Side-chain variants of a nanobody designed against a Death-on-curing family protein

The target was a bacterial Death-on-curing family protein.

Target sequence: MSRDYLTTADVLGLHAILLERYGGASGIRDMGAVESSVYRPQCGYYADIVEEACALMESLLINQPFVDGNKRTAFAAFDVFLRINGKHLKMDSVRLYTLLMHWIGLPPSMRLQNMIHDIRPCVSE

Starting nanobody, numbered sequentially rather than by an antibody scheme: QLQLVESGGGLVQAGGSMRLSCAASRNTYIYVVGWHRQAPGKQRELVAKIELDFTDYADSVKGRFTISRDNTKNTVYLQMNSLKVEDTAVYYCAAKRLLSTPEYWGQGTQVTVSS

The two are predicted to dock like this:
């Protein structure tokens, strides 16, 4: 019913922390891409939280709004979004990395539905 | 609204150990959480924090204190070992639910280390 969504400021903050901890070049390549990625889950098109979370992650992965750290930021945003809404992803980091590389290689018309299919069984309360 | 309740404080002899707890409201994910302390007449200082999955400690407590989190209980802990008289303070937990949200503070719990 009531859903908590990340703001642009939240995603920018996640990116900054991840760069500080893992390294990489700072900078935002496209602020509009950050903003559109943040709003995509809220557009009313998606049926449930898993679809919304995957839409957020896909947008950040594909639009690459930052100079560095786009993959880490995309997953961190996805994970935090699930957690602030009381959900948890149960998947080890090696499998997740493998899936991320797979999803990036899919045709745009297939990507989101495959992400939802792969993620849904691994999301719990 | 996020509510934080500290517990576990009290009197302990130098060299001893104590575990503080900070319980948060049910169904609340906390993005940043930390323990701060304030000794009489001194400024409040950060002791330990968890930000995402990263932990940080003040130099004065490294190796002696450990911060941890149990998400199933919405509780954050501070394990304090090898306690010193200078660790005597009121300990406060503080948390942010998201980077964009206000910081919430507990009421504090007294820790007194006697020689």
């Amino acid at each position: 019913m009531s859903r908590d969504y990340l703001t642009t400021a939240d995603v920018l903050g996640l990116h900054a922390i991840l760069l500080e901890r893992y390294g990489g070049a700072s900078g935002i390549r496209d602020m509009g891409a950050v903003e559109s990625s943040v709003y995509r889950p809220q557009c009313g098109y998606y049926a449930d939280i898993v679809e919304e979370a995957c839409a957020l992650m896909e947008s950040l992965l594909i639009n690459q709004p930052f100079v560095d750290g786009n993959k880490r930021t995309a997953f961190a945003a996805f994970d935090v979004f699930l957690r602030i809404n009381g959900k948890h992803l149960k998947m080890d980091s090696v499998r997740l990395y493998t899936l991320l590389m797979h999803w990036i290689g899919l045709p745009p018309s297939m990507r989101l539905q495959n992400m939802i299919h792969d993620i849904r069984p691994c999301v719990s309360e | 609204q996020l509510q934080l309740v500290e517990s576990g404080g009290g009197l302990v002899q130098a060299g001893g150990s104590m575990r503080l707890s900070c319980a948060a409201s049910r169904n609340t994910y906390i993005y940043v959480v930390g323990w701060h302390r304030q000794a009489p007449g001194k400024q409040r200082e950060l002791v330990a924090k968890i930000e995402l999955d990263f932990t940080d400690y003040a130099d004065s407590v490294k190796g002696r204190f450990t911060i941890s989190r149990d998400n199933t209980k919405n509780t954050v802990y501070l394990q304090m070992n090898s306690l010193k008289v200078e660790d005597t303070a009121v300990y406060y937990c503080a948390a942010k639910r998201l980077l964009s949200t206000p910081e919430y503070w507990g009421q504090g719990t007294q820790v007194t280390v006697s020689s």

All structures and effects described here were computed, and none was measured experimentally.

(1) Phe54Arg + Asp56Phe changed CDR2 of the starting binder, which served as the first reference. Phe54 had rested against target Ile17, Arg21 and Tyr22, and Asp56 had formed a salt bridge with that same arginine. The modelled interface deteriorated sharply. No reliable binding pose emerged. Placing a positive charge near target Arg21 while removing an acidic partner may have been responsible, although the two swaps were not separated.

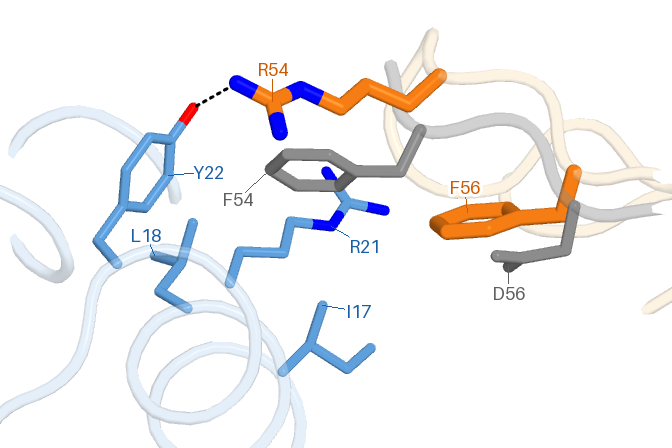
Phe54Arg + Asp56Phe, with old side chains in gray, new ones in orange, and target Ile17, Leu18, Arg21 and Tyr22 in blue. Each close-up shows one of several predicted models, with close polar atoms joined by dashes; the discussion ignores those that don't recur across predictions.

(2) Leu52Ile + Asp53Phe altered adjacent CDR2 residues. Leu52 had lain against target Leu14, Ile17 and Leu18, a hydrophobic helical patch, whereas Asp53 had only grazed target Arg83. The variant scored far below the reference. It could not be placed on the target with confidence, so no particular contact could be blamed.

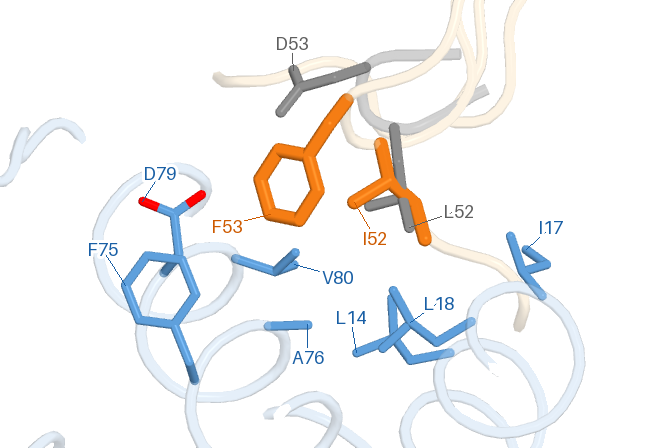
Leu52Ile + Asp53Phe, shown with target residues including Leu14, Ile17, Leu18, Asp79 and Val80.

(3) Asp56Trp put a large aromatic group in place of a CDR2 carboxylate paired with target Arg21. The swap was predicted to diminish binding. Tryptophan found no stable contact, and binder Glu51 also lost its salt bridge to Arg21. The cost probably came from giving up this charge pairing without gaining any packing.

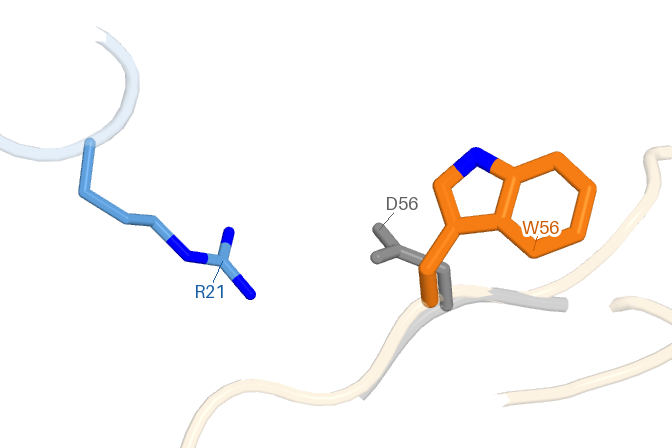
Asp56Trp beside target Arg21.

(4) Glu51Ile replaced a CDR2 residue that had both touched target Ile17 and bridged to target Arg21. The result was a poorer predicted binder. Isoleucine kept the Ile17 contact but could not form the salt bridge. Binder Phe54 reached target Leu18, while binder Tyr31 and Leu52 lost Ile17. Hydrophobic contact alone apparently did not substitute for the acid.

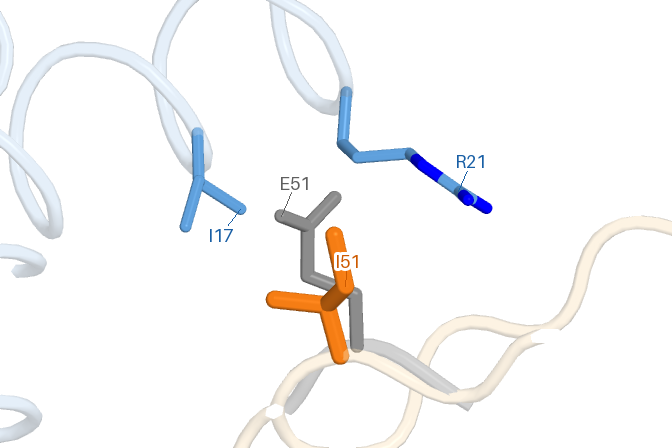
Glu51Ile with target Ile17 and Arg21.

(5) Phe54His + Arg97Tyr combined swaps in CDR2 and CDR3. Phe54 had covered target Ile17, Arg21 and Tyr22, and Arg97 had made a salt bridge to target Asp4 and a hydrogen bond to the backbone of target Ile84. The pair was computed to be strongly unfavorable. No dependable pose was obtained. The smaller, more polar ring at 54 and the missing charge at 97 could each have contributed.

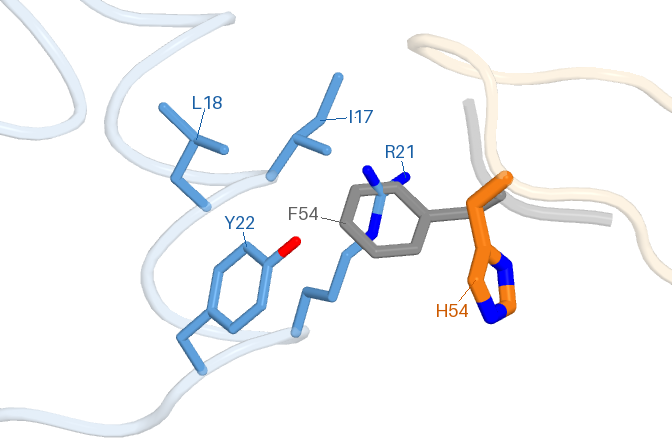
Phe54His with target Ile17, Leu18, Arg21 and Tyr22.

(6) Leu52Ile, now on its own, moved the branch point of the CDR2 side chain that met target Leu14, Ile17 and Leu18. This variant scored below the reference. Isoleucine retained Leu14 and Ile17 but no longer reached Leu18, suggesting that shape mattered in this pose even when size and hydrophobicity were conserved.

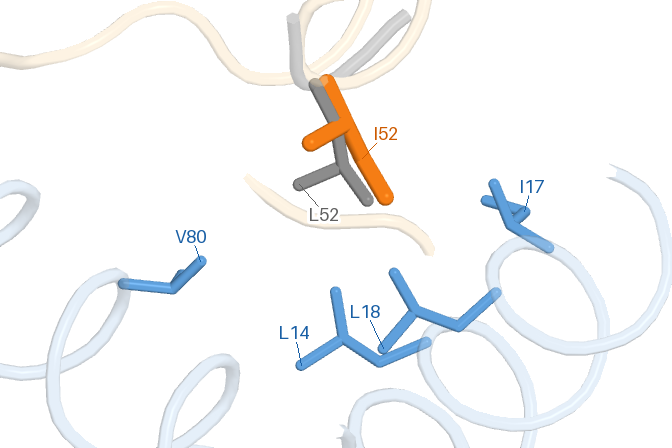
Leu52Ile with target Leu14, Ile17, Leu18 and Val80.

(7) Tyr29Phe + Tyr31Arg changed CDR1, where Tyr29 had leaned on target Arg83 and Ile84, and Tyr31 on target Leu14 and Ile17. The modelled interface deteriorated. Phe29 kept the earlier contacts and added target Val80. Arg31 traded hydrophobic packing for a hydrogen bond to the backbone of target Gly13, and binder Glu51 lost its bridge to target Arg21. These losses plausibly outweighed the gains, though neither swap was isolated here.

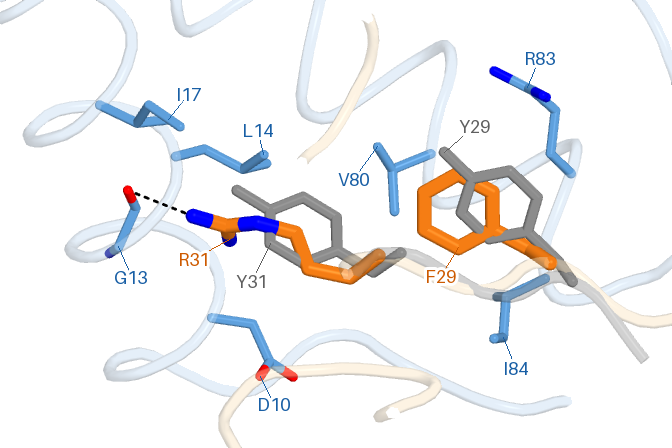
Tyr29Phe + Tyr31Arg with target residues including Gly13, Leu14, Ile17, Val80, Arg83 and Ile84.

(8) Phe54Gly removed the CDR2 ring that lay across target Ile17, Arg21 and Tyr22. It was predicted to diminish binding greatly. Glycine made only marginal contact with Arg21, and binder Tyr31 lost Ile17. This single swap pointed to the ring as a major packing element, although added loop flexibility may also have mattered.

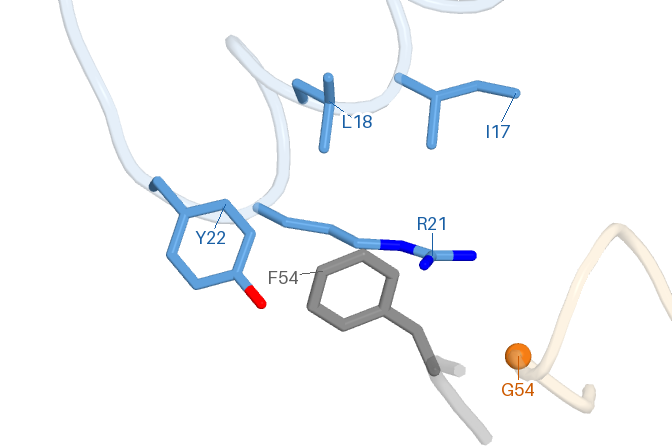
Phe54Gly with target Ile17, Leu18, Arg21 and Tyr22.

(9) Lys96Phe + Leu99Gly altered CDR3. Lys96 had had no persistent target contact, while Leu99 had touched target Gly13 and Ile17 and hydrogen-bonded through its backbone to target Asp10. The modelled interface improved, and this variant became the reference. Neither new residue engaged the target steadily, but the binder shifted. Its Asn27 gained a hydrogen bond to the backbone of target Arg83 and contact with target Ile84, and its Tyr29 reached target Val80. Binder Tyr31 left target Leu14 and Ile17, and binder Leu52 also left Ile17. The benefit probably arose from this repositioning and could not be assigned to either swap.

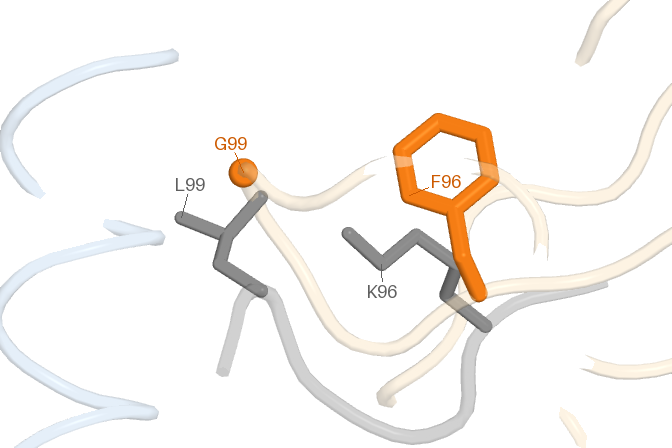
Lys96Phe + Leu99Gly, with the old binder laid onto the new pose and no target residue near enough to draw.

(10) Ile30Ala + Phe54Asp spanned CDR1 and CDR2. In the new reference, Ile30 had contacted target Asp10 and Val80, and Phe54 target Arg21 and Tyr22. The variant was a much poorer predicted binder. Ala30 merely brushed target Val80 and Ile84. Asp54 bridged to Arg21 but lost Tyr22, and binder Asp56 lost its own bridge to Arg21, although the backbone of binder Glu51 gained a hydrogen bond there. Exchanging one salt bridge for another seemingly did not repay the packing lost at both sites.

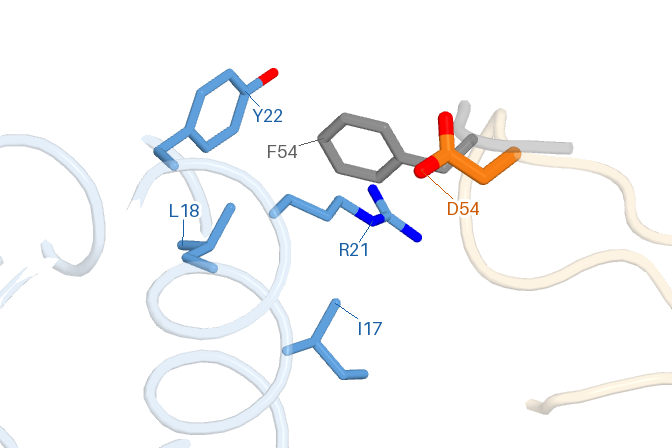
Phe54Asp with target Ile17, Leu18, Arg21 and Tyr22.

(11) Tyr29Phe removed the hydroxyl from the CDR1 ring lying against target Val80 and Arg83. The variant scored above the reference and replaced it. Phenylalanine kept both contacts. Binder Asp53 gained a salt bridge to Arg83 while approaching the like-charged target Asp79, and binder Ile30 lost Val80. The new bridge may have explained the gain. The result also cast suspicion on Tyr31Arg in variant 7, although that background differed.

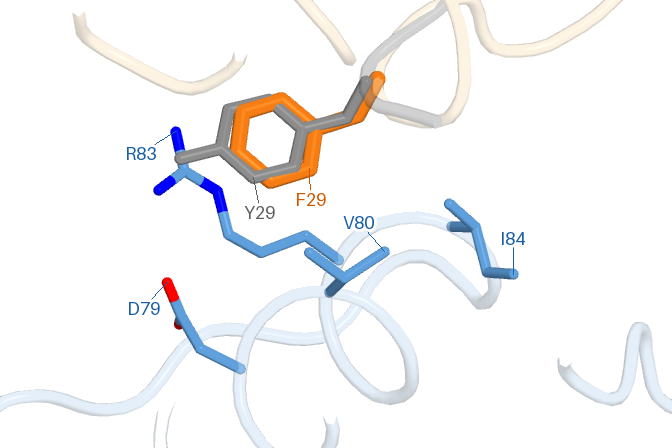
Tyr29Phe with target Asp79, Val80, Arg83 and Ile84.

(12) Ile30Trp enlarged a CDR1 side chain that sat against target Asp10. The swap was computed to be highly unfavorable. The binder's placement became uncertain, leaving no contacts to interpret. One possibility was that the indole was too bulky for the available space.

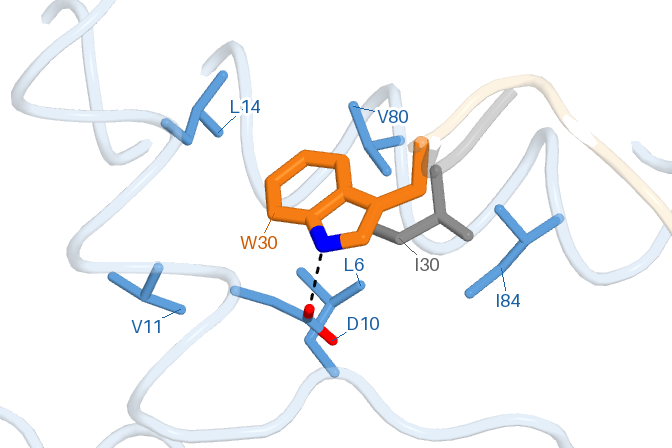
Ile30Trp among target Leu6, Asp10, Val11, Leu14, Val80 and Ile84.

(13) Lys49Tyr removed a CDR2 positive charge that lay close to the likewise positive target Arg21. The modelled interface deteriorated severely. Tyrosine made only glancing contact with Arg21. Relief of charge repulsion might have been expected to help, and the contacts did not explain the result.

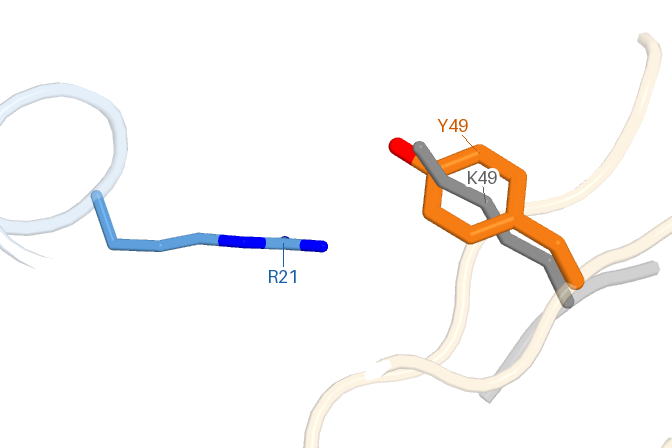
Lys49Tyr beside target Arg21.

(14) Phe29Asp + Asp53Arg changed CDR1 and CDR2 residues that shared a partner. Phe29 had rested on target Val80 and Arg83, and Asp53 had bridged to Arg83 while lying near target Asp79. The variant scored far below the reference. Asp29 touched only Arg83, Arg53 hydrogen-bonded to target Tyr22, and binder Asn27 lost its bond to the Arg83 backbone. Binder Ile30 gained target Val80 and Ile84, and binder Leu52 regained target Ile17, but this apparently could not offset the disruption around Arg83.

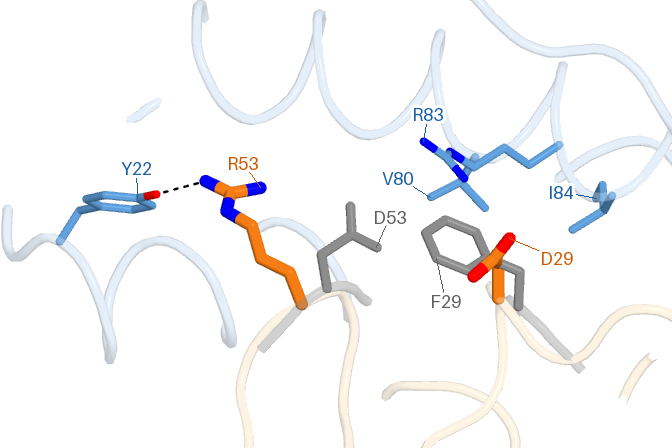
Phe29Asp + Asp53Arg with target Tyr22, Val80, Arg83 and Ile84.

(15) Phe29Glu put a longer acid in place of the CDR1 ring contacting target Val80 and Arg83. This was predicted to diminish binding. Glutamate formed a salt bridge with Arg83 but lost Val80, while binder Asp53 and Asn27 lost their bonds to Arg83. Binder Ile30 picked up target Ile84, and binder Leu52 picked up target Ile17 and Leu18. As in variant 10, a new acid seemed to displace an existing bridge at the expense of aromatic packing.

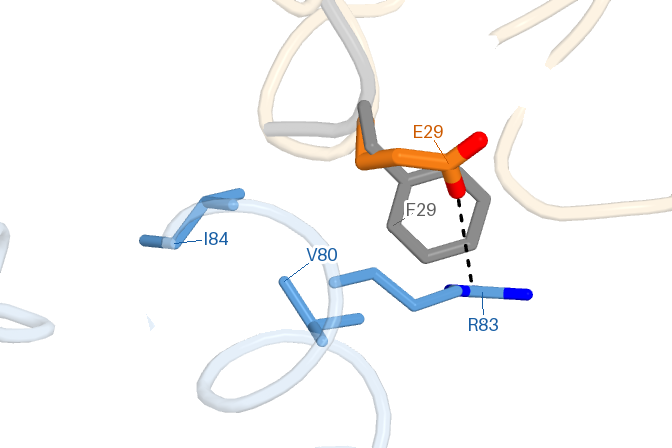
Phe29Glu with target Val80, Arg83 and Ile84.

(16) Phe96Arg returned a positive charge to a CDR3 position that had no lasting contact with the target. The swap was predicted to boost binding and was carried forward. Arginine likewise made no stable target contact, but binder Phe54 regained target Ile17. The effect was presumably indirect, perhaps through loop conformation, and the contacts did not establish a mechanism.

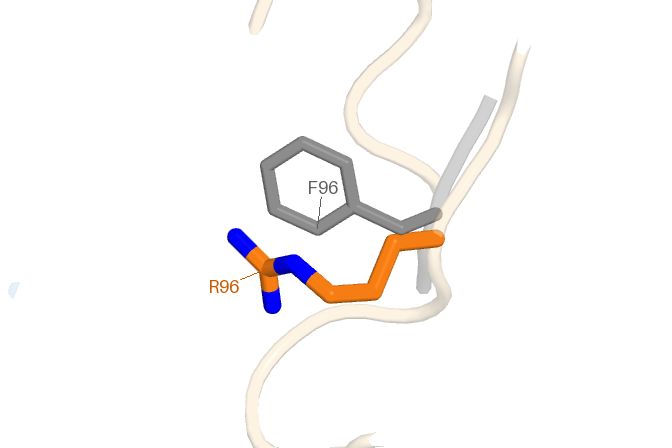
Phe96Arg, with no target residue close enough to be drawn.

Variant 16 was the best design overall. It carried Tyr29Phe + Lys96Arg + Leu99Gly relative to the starting nanobody, scored far above it, and had a confidently predicted interface.

Final sequence: QLQLVESGGGLVQAGGSMRLSCAASRNTFIYVVGWHRQAPGKQRELVAKIELDFTDYADSVKGRFTISRDNTKNTVYLQMNSLKVEDTAVYYCAARRLGSTPEYWGQGTQVTVSS

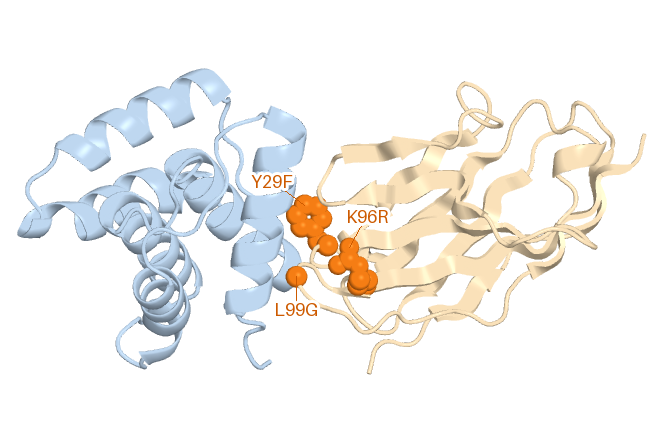
The final complex, with the target in pale blue, the binder in pale orange and side chains that differ from the start as orange spheres.

The predictions favored a binder that combined hydrophobic packing on the target's helices with acidic partners for target Arg21 and Arg83. Around Arg21, they favored binder Glu51 and Asp56 for salt bridges and binder Phe54 for packing across target Ile17, Arg21 and Tyr22. Around Arg83, they favored a phenylalanine at binder position 29, which also met target Val80, supported by a salt bridge from binder Asp53 and a hydrogen bond from binder Asn27. Aliphatic binder residues supplied further packing: Ile30 on target Asp10 and Val80, Leu52 on target Leu14, and Leu98 on target Leu14 and Ile17. In the final pose, binder Arg97 paired with target Asp10, while binder Arg96 and Gly99 appeared to act without direct contact.

The predictions disfavored every variant that replaced binder Phe54, put an acid at position 29, or exchanged Glu51 or Asp56 for a hydrophobic residue. They also went against tryptophan at binder position 30, isoleucine at 52 and tyrosine at 49, where lysine was preferred despite its nearness to a target arginine.